Nanobody edits at the interface with a phosphate-binding protein

The starting design is a 118-residue nanobody set against a gammaproteobacterial phosphate ABC transporter substrate-binding protein. Every statement about binding derives from computed structures, and nothing has been measured.

Target sequence: MSTISFSIAPDIAPQRLPGWYIFATWLSKQINTPITTTDFSSFEKQKQALLDGKIDFLYANPYDAGWLVREQKFIALAQPTSDVAEVTVVAKVGGAITAVVDIPKGVNVAAADNADLRMLGAILLEPANLTKDDFTFVDVSNHILAIKALLSGKADIAMIPTKIFNGLSKTIANDLNPLVSTQARDIESVAHCFVLSPQMAEFAEPIKQVLKEMKNLPNGQSILDDIGVTDWKILENKDEIAFMIDLIYALQV

Starting nanobody: QVQLQESGGGLVQAGGSLRLSCAGSGRFPSSKRGAWFRQAPGKEREFVSSIRRDGGKTVYRDSVKGRFTIARDNAANAVYLQMNSLKPEDTAVYYCAAVILSSFKLYWGQGTQVTVSS

The two are predicted to dock like this:
């Protein structure tokens, strides 16, 4: 019986790791197949392990998913149905930052601890010529706390889902200046992705079926809550993420 | 609204050079990237190179680094790919692409054939 080596992208919050280990153990029981789980401290270390054939199954950042699917023949299995498909970057009304291009190096950015939210928001900072080393995230546990950190001055800007921004009371929204937001419905497909080595292809359909039914299986909803995912969108083939892959390659830094 | 048209493809001997051009119609919005992709028959489309609007940051696929140079002319609304030291494995249809960051929309040209004979 083959053992599946599982890992998750290093941009997943450390606070979520226990839930991901529980997920792996739970999935192992659902498919009656041993799963070993290893987390990595950096994308570079994880990429080396992928190149060395040490990772069979990965919850991948979109950049790595693109490379693995197009160049390493990995099978795309699923993506989260994400509440963070669109991102709005906001500043406080009356402050020094009035446009994206005005955002200086060294800013503190309030953003809930969600890898997709932070990745998409960071891309929107390109007009300010900022890279990941040019700013610091202020960790907050939810989107309302991100807004509070911005309004209290603990952060200079915030990244929140556009749906959350559009749902704010007029009193709160009047204190916020949206600097940039994504507006395209197509962006909904840019998210972390489960990918599977072609050498483990026999497990693709069993894993997809478990993920499809996860919220209805014992402990499934509790684990979804622990890892911060609402549900899974099952991918029938790689063409369903072709747009994401092309976009992410074009957005490389 | 944004339309892209490639030119400059053709047949060239191995070791030769070609310069691809991508002319855009309409205005690119406030933030965009220019990019080149290629696709050989029966193969996946693959990324070749990208360039930021300011021209300062460029990215290349490893197999073309040192041989290909991407450039842009924002006044002309154009992106270029200078391809030197061409190899038979560079044979493909080359597509230019543009990404509009404020909407994450990706626009494609129609493609131009590059054929490198050995």

Both chains are numbered sequentially, without antibody conventions. The binder's framework residues F37, F47 and W108 lie against the target helix bearing D246, Y249 and A250, flanked by salt bridges from binder E44 and R45. Binder R33 (CDR1) and R52 (CDR2) pair with target E126, while F104 (CDR3) rests on a largely hydrophobic patch. Each variant is made from the incumbent, the best design so far, and compared with it. All edits are in the binder.

1. R33F+R52K changes both arginines paired with target E126; R33 also packs on target L251 and hydrogen-bonds to the backbone of L251 and Q252. Predicted binding is greatly reduced. K52 keeps its salt bridge, but F33 only packs on target L251 and V253. The ring's inability to donate hydrogen bonds is a plausible cause.

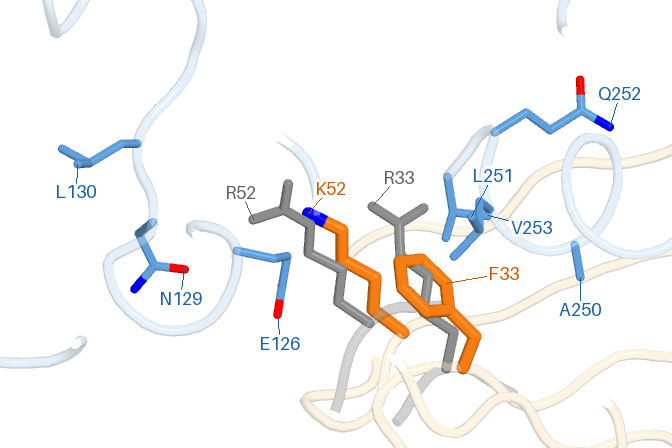
R33F+R52K near target E126, L251 and V253, with old side chains gray, new ones orange and target residues blue. Only one of the repeated predictions is pictured each time, with dashes for its possible hydrogen bonds; the text counts only contacts that most of the models share.

2. R33Q+F104G alters the same CDR1 arginine and the ring that contacts target L120, I123, L124, T182 and I187. The pair is predicted to destabilize the complex severely. Both replacements merely graze the target, so the loss may reflect an uncovered hydrophobic patch, missing polar bonds, or both.

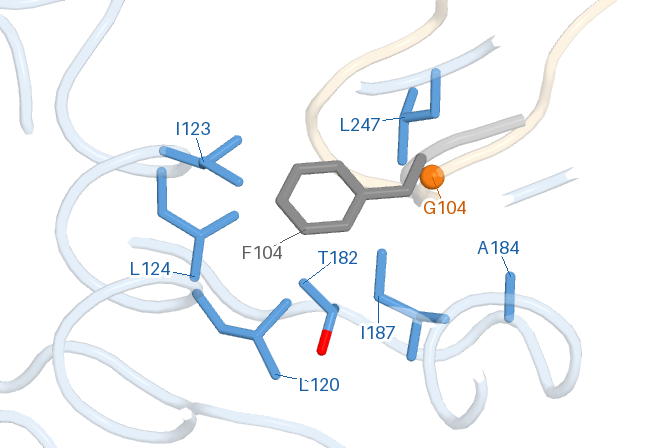
F104G beside target L120, I123, L124, T182 and I187.

3. R33K+S103R swaps the arginine facing target E126 and replaces a CDR3 serine that brushes target Q183 and A184. Predicted binding is essentially unchanged, and the incumbent stays. K33 loses the salt bridge but keeps its packing and backbone hydrogen bond at target L251, while R103 makes little contact. A long, cationic donor at 33 may suffice.

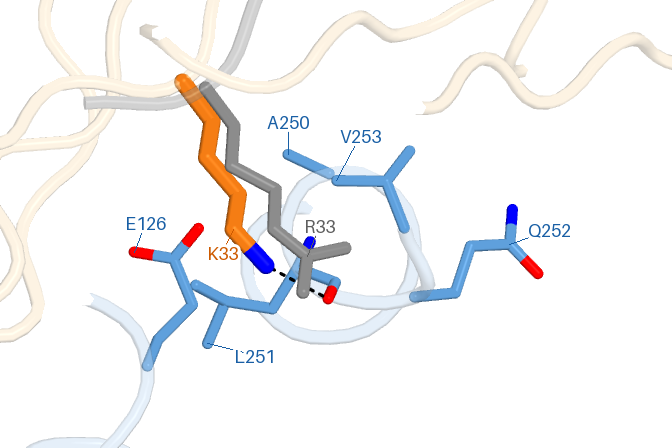
R33K among target E126, L251, Q252 and V253.

4. R33N+R52N replaces both of the arginines paired with target E126. Here predicted binding is reduced. N33 hydrogen-bonds to the backbone of target A250 and N52 to target N129, but these shorter, neutral residues apparently cannot make up for the lost contacts with E126 and L251.

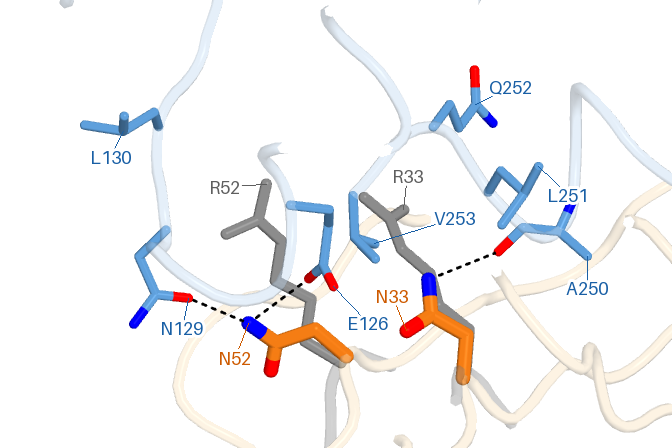
R33N+R52N near target E126, N129, A250 and L251.

5. R52N+V59E changes one partner of target E126 and a CDR2 valine lying on target Q252 and V253. The variant leaves predicted binding about level and is not kept. N52 scarcely reaches the target, and E59 still packs on Q252. Since R52N is tolerated here, the loss in variant 4 probably owes more to R33N.

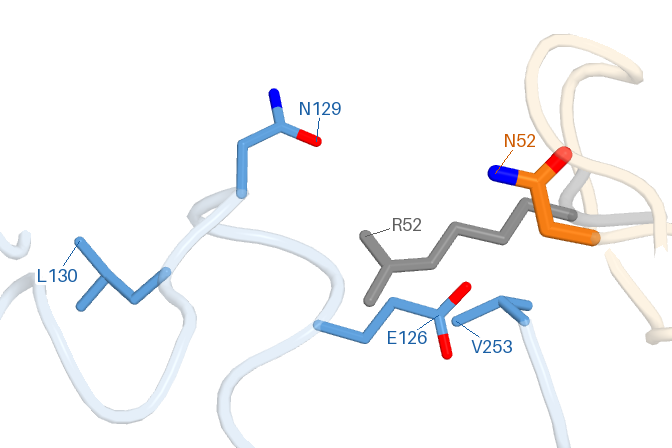
R52N beside target E126, N129 and V253.

6. S50M+V59Y enlarges that valine and a CDR2 serine in light contact with target A250 and Q252. A large reduction in predicted binding follows. M50 packs on target A250, Q252 and V253, Y59 retains only Q252, and binder V99 leaves target L247. The added bulk may crowd the target's C-terminal end.

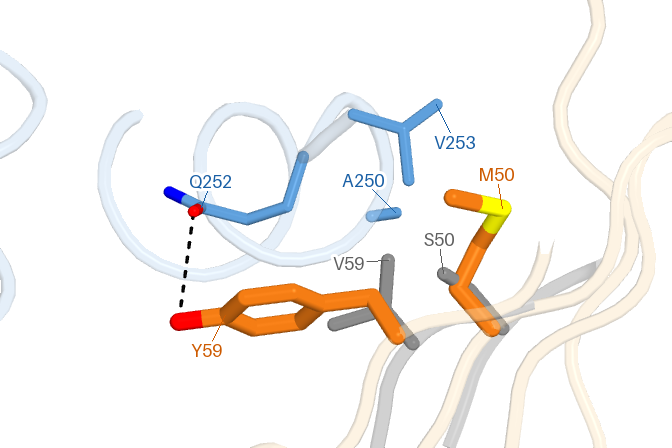
S50M+V59Y beside target A250, Q252 and V253.

7. S102D+L106K places charges in CDR3, where S102 skims target S181 to Q183 and L106 packs on target F243 and D246. The edits are predicted to destabilize the complex strongly. No reliable pose emerges, so the cause is uncertain, although burying a charge against F243 could be costly.

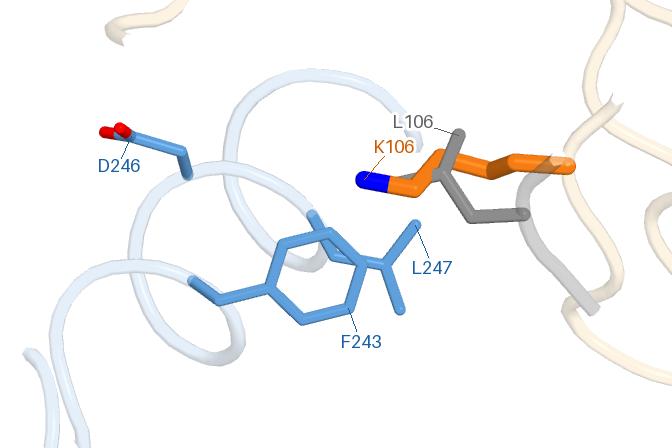
L106K with target F243, D246 and L247.

8. K57H+L106N changes the same leucine and a CDR2 lysine at the fringe of target T131. Predicted binding is sharply reduced. H57 packs on T131 and N106 on target F243, but the pose shifts and binder R33 loses its hydrogen bonds to the target backbone. A nonpolar residue at 106 may help hold the nanobody in register.

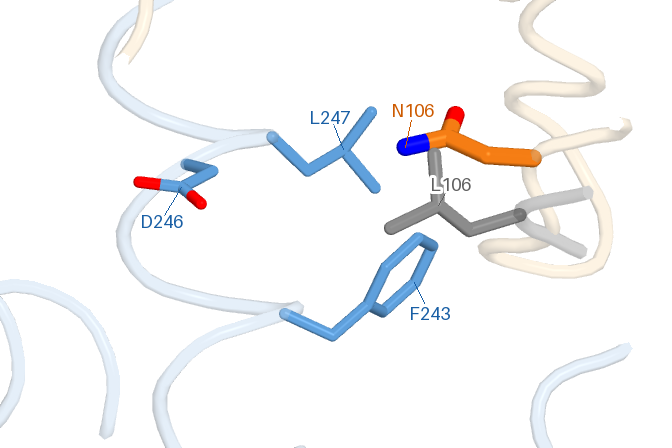
L106N beside target F243, D246 and L247.

9. K32S+L101T replaces a CDR1 lysine with no steady target contact and a CDR3 leucine resting on target E126. Predicted binding is improved, and this variant becomes the incumbent. S32 makes no lasting contact either, while T101 packs on both I123 and E126 of the target. A smaller, partly polar residue may suit this mixed surface, though neither edit is tested alone.

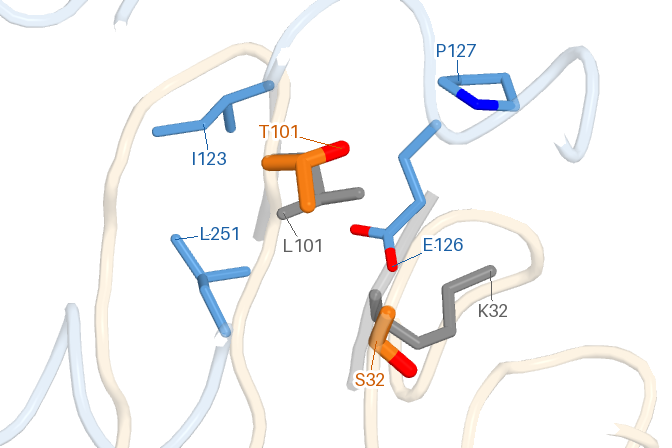
L101T+K32S, with target I123, E126, P127 and L251.

10. S103R+F104L changes a serine grazing target Q183, A184 and I187 and the ring now lying on target L120, I123, T182, A184 and L247. Together they are predicted to stabilize the complex, and both are carried forward. R103 packs on target Q183 and forms a salt bridge with D186, while L104 covers L120, I123, T182 and I187. R103 lacked this bridge in variant 3, so its value may depend on its neighbours.

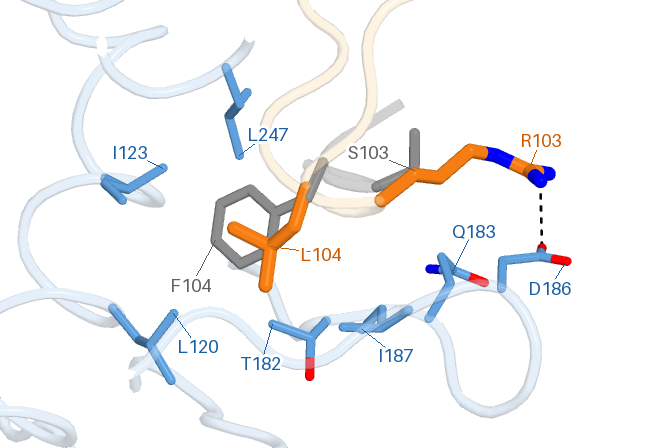
F104L+S103R among target L120, I123, Q183, D186 and I187.

11. R33N+R53L removes R33, which contacts target E126, L251 and Q252, and R53 in CDR2, which now packs on target P127 and hydrogen-bonds to its backbone. The result is reduced predicted binding. N33 again bonds only to the backbone of target A250, and L53 finds no stable partner. Both positions plausibly benefit from a long hydrogen-bond donor.

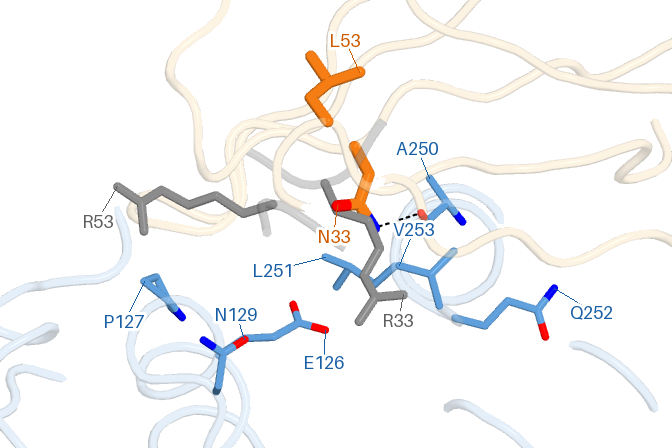
R33N+R53L near target E126, P127, A250 and L251.

12. V59T+S102T alters the valine on target Q252 and V253 and a serine that now shares a backbone hydrogen bond with target Q183. The threonines are predicted to destabilize the complex. T59 gains a hydrogen bond to the Q252 backbone but loses V253. T102 packs on target V180, and both S102's bond and binder R103's packing at Q183 disappear, suggesting a disturbed loop.

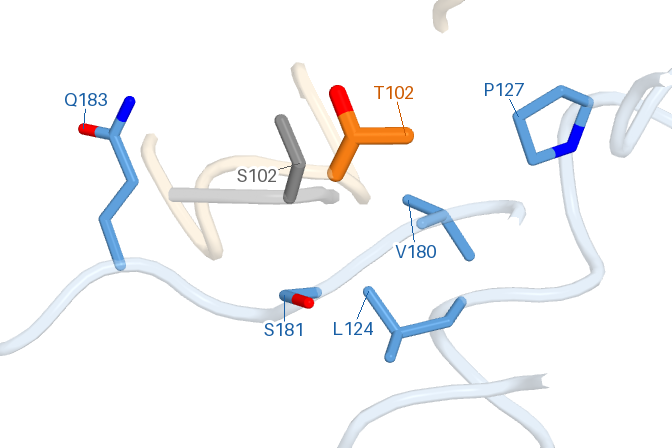
S102T beside target V180, S181 and Q183.

13. R33P+V59I changes the arginine spanning target E126, L251 and Q252 and lengthens the valine on Q252 and V253. Predicted binding is reduced. I59 keeps the valine's contacts, whereas P33 only packs on E126. Binder R53 takes over the salt bridge but gives up its hydrogen bond to target P127. The proline, which cannot donate hydrogen bonds, is the likelier cause.

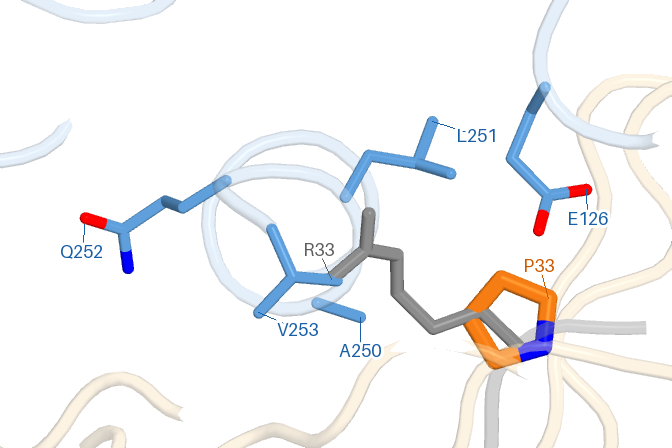
R33P among target E126, L251 and Q252.

14. R53M+S102I replaces residues bonded to the target backbone at P127 and Q183, respectively. This combination is predicted to destabilize the complex. I102 preserves its bond and adds packing on target L124 and Q183, but M53 has no steady contact. As in variant 11, releasing P127 may be part of the cost.

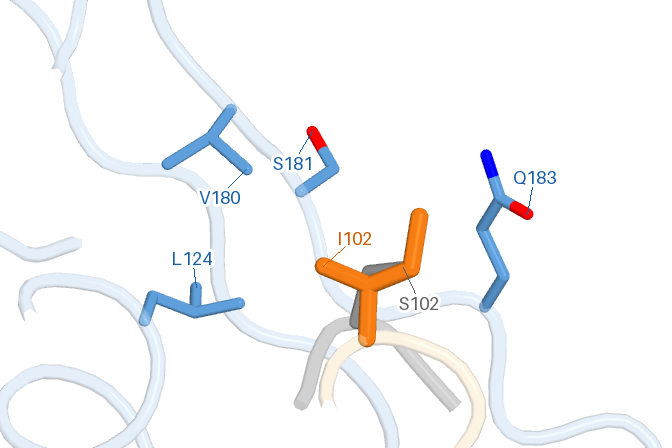
S102I beside target L124, V180 and Q183.

15. A35M+S50Y enlarges two residues facing target A250: A35 in CDR1 just reaches it, and S50 now packs on it and hydrogen-bonds to its backbone. Predicted binding is heavily reduced. The complex has no dependable pose to inspect, but crowding would fit the result of variant 6.

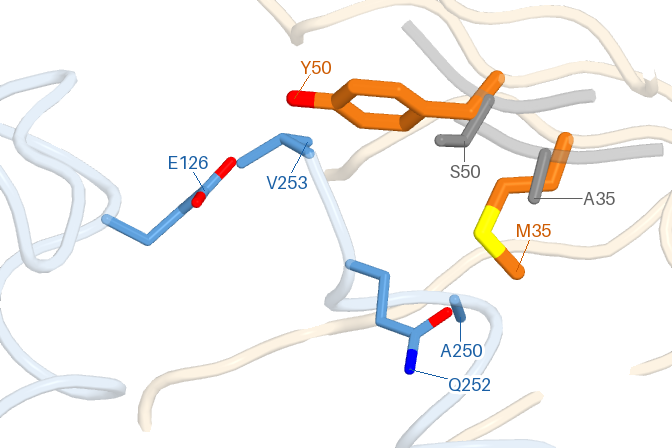
S50Y+A35M with target A250, Q252 and V253.

16. A35M+S102Q changes the alanine near target A250 and the serine bonded to target Q183. The predicted destabilization is large. Q102 keeps the backbone bond and adds target V180, while M35 packs on A250. Binder S50 loses its packing there, and binder R33 and R52 lose hydrogen bonds to the backbone of target Q252 and N129. The methionine may wedge the surfaces apart.

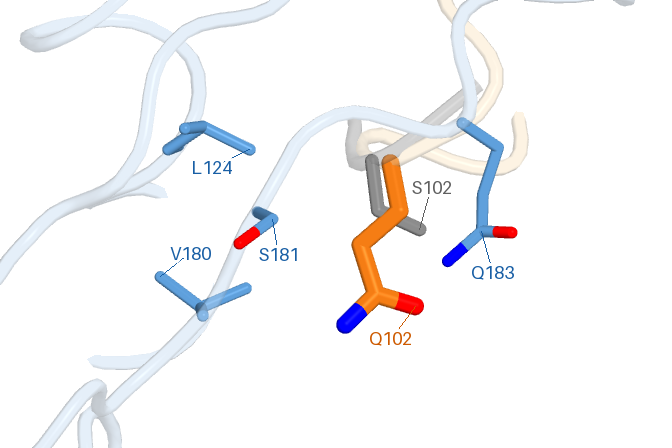
S102Q beside target V180, S181 and Q183.

The best design overall is variant 10, carrying K32S+L101T+S103R+F104L. Its predicted binding is greatly improved over the start, and its interface is modelled with confidence.

Final nanobody: QVQLQESGGGLVQAGGSLRLSCAGSGRFPSSSRGAWFRQAPGKEREFVSSIRRDGGKTVYRDSVKGRFTIARDNAANAVYLQMNSLKPEDTAVYYCAAVITSRLKLYWGQGTQVTVSS

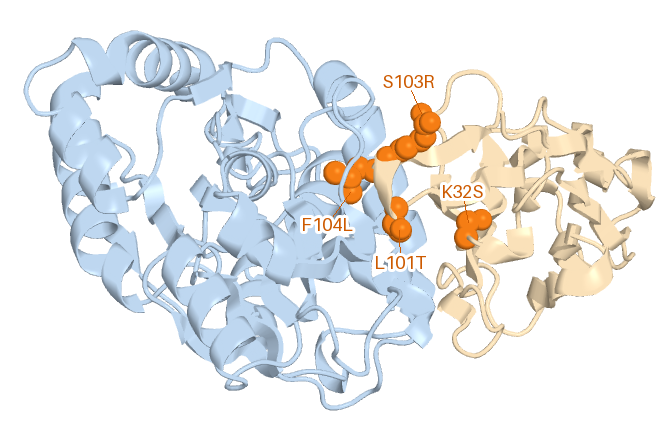
The final complex, with the target pale blue, the binder pale orange and side chains that differ from the start as orange spheres.

Against this target, the predictions favor keeping binder F37, F47, L106 and W108 on the helix from D246 to A250, with binder E44 and R45 pairing with target R70, K238 and D246. Binder position 33 appears to need a long, cationic donor that reaches the backbone near target L251 and Q252, and arginine at 53 suits target P127; position 52 seems more tolerant. In CDR3, the favored combination is threonine at 101 against target I123 and E126, serine at 102 along Q183, arginine at 103 facing D186, and leucine at 104 on the L120, I123 and I187 patch. Binder positions 35 and 50 are best left small, and valine at 59 covers target Q252 and V253. Because the edits come in pairs, individual preferences remain inferences, but the predictions argue against bulk facing target A250, neutral residues at binder 33 or 53, glycine at 104, and polar or charged residues at 106.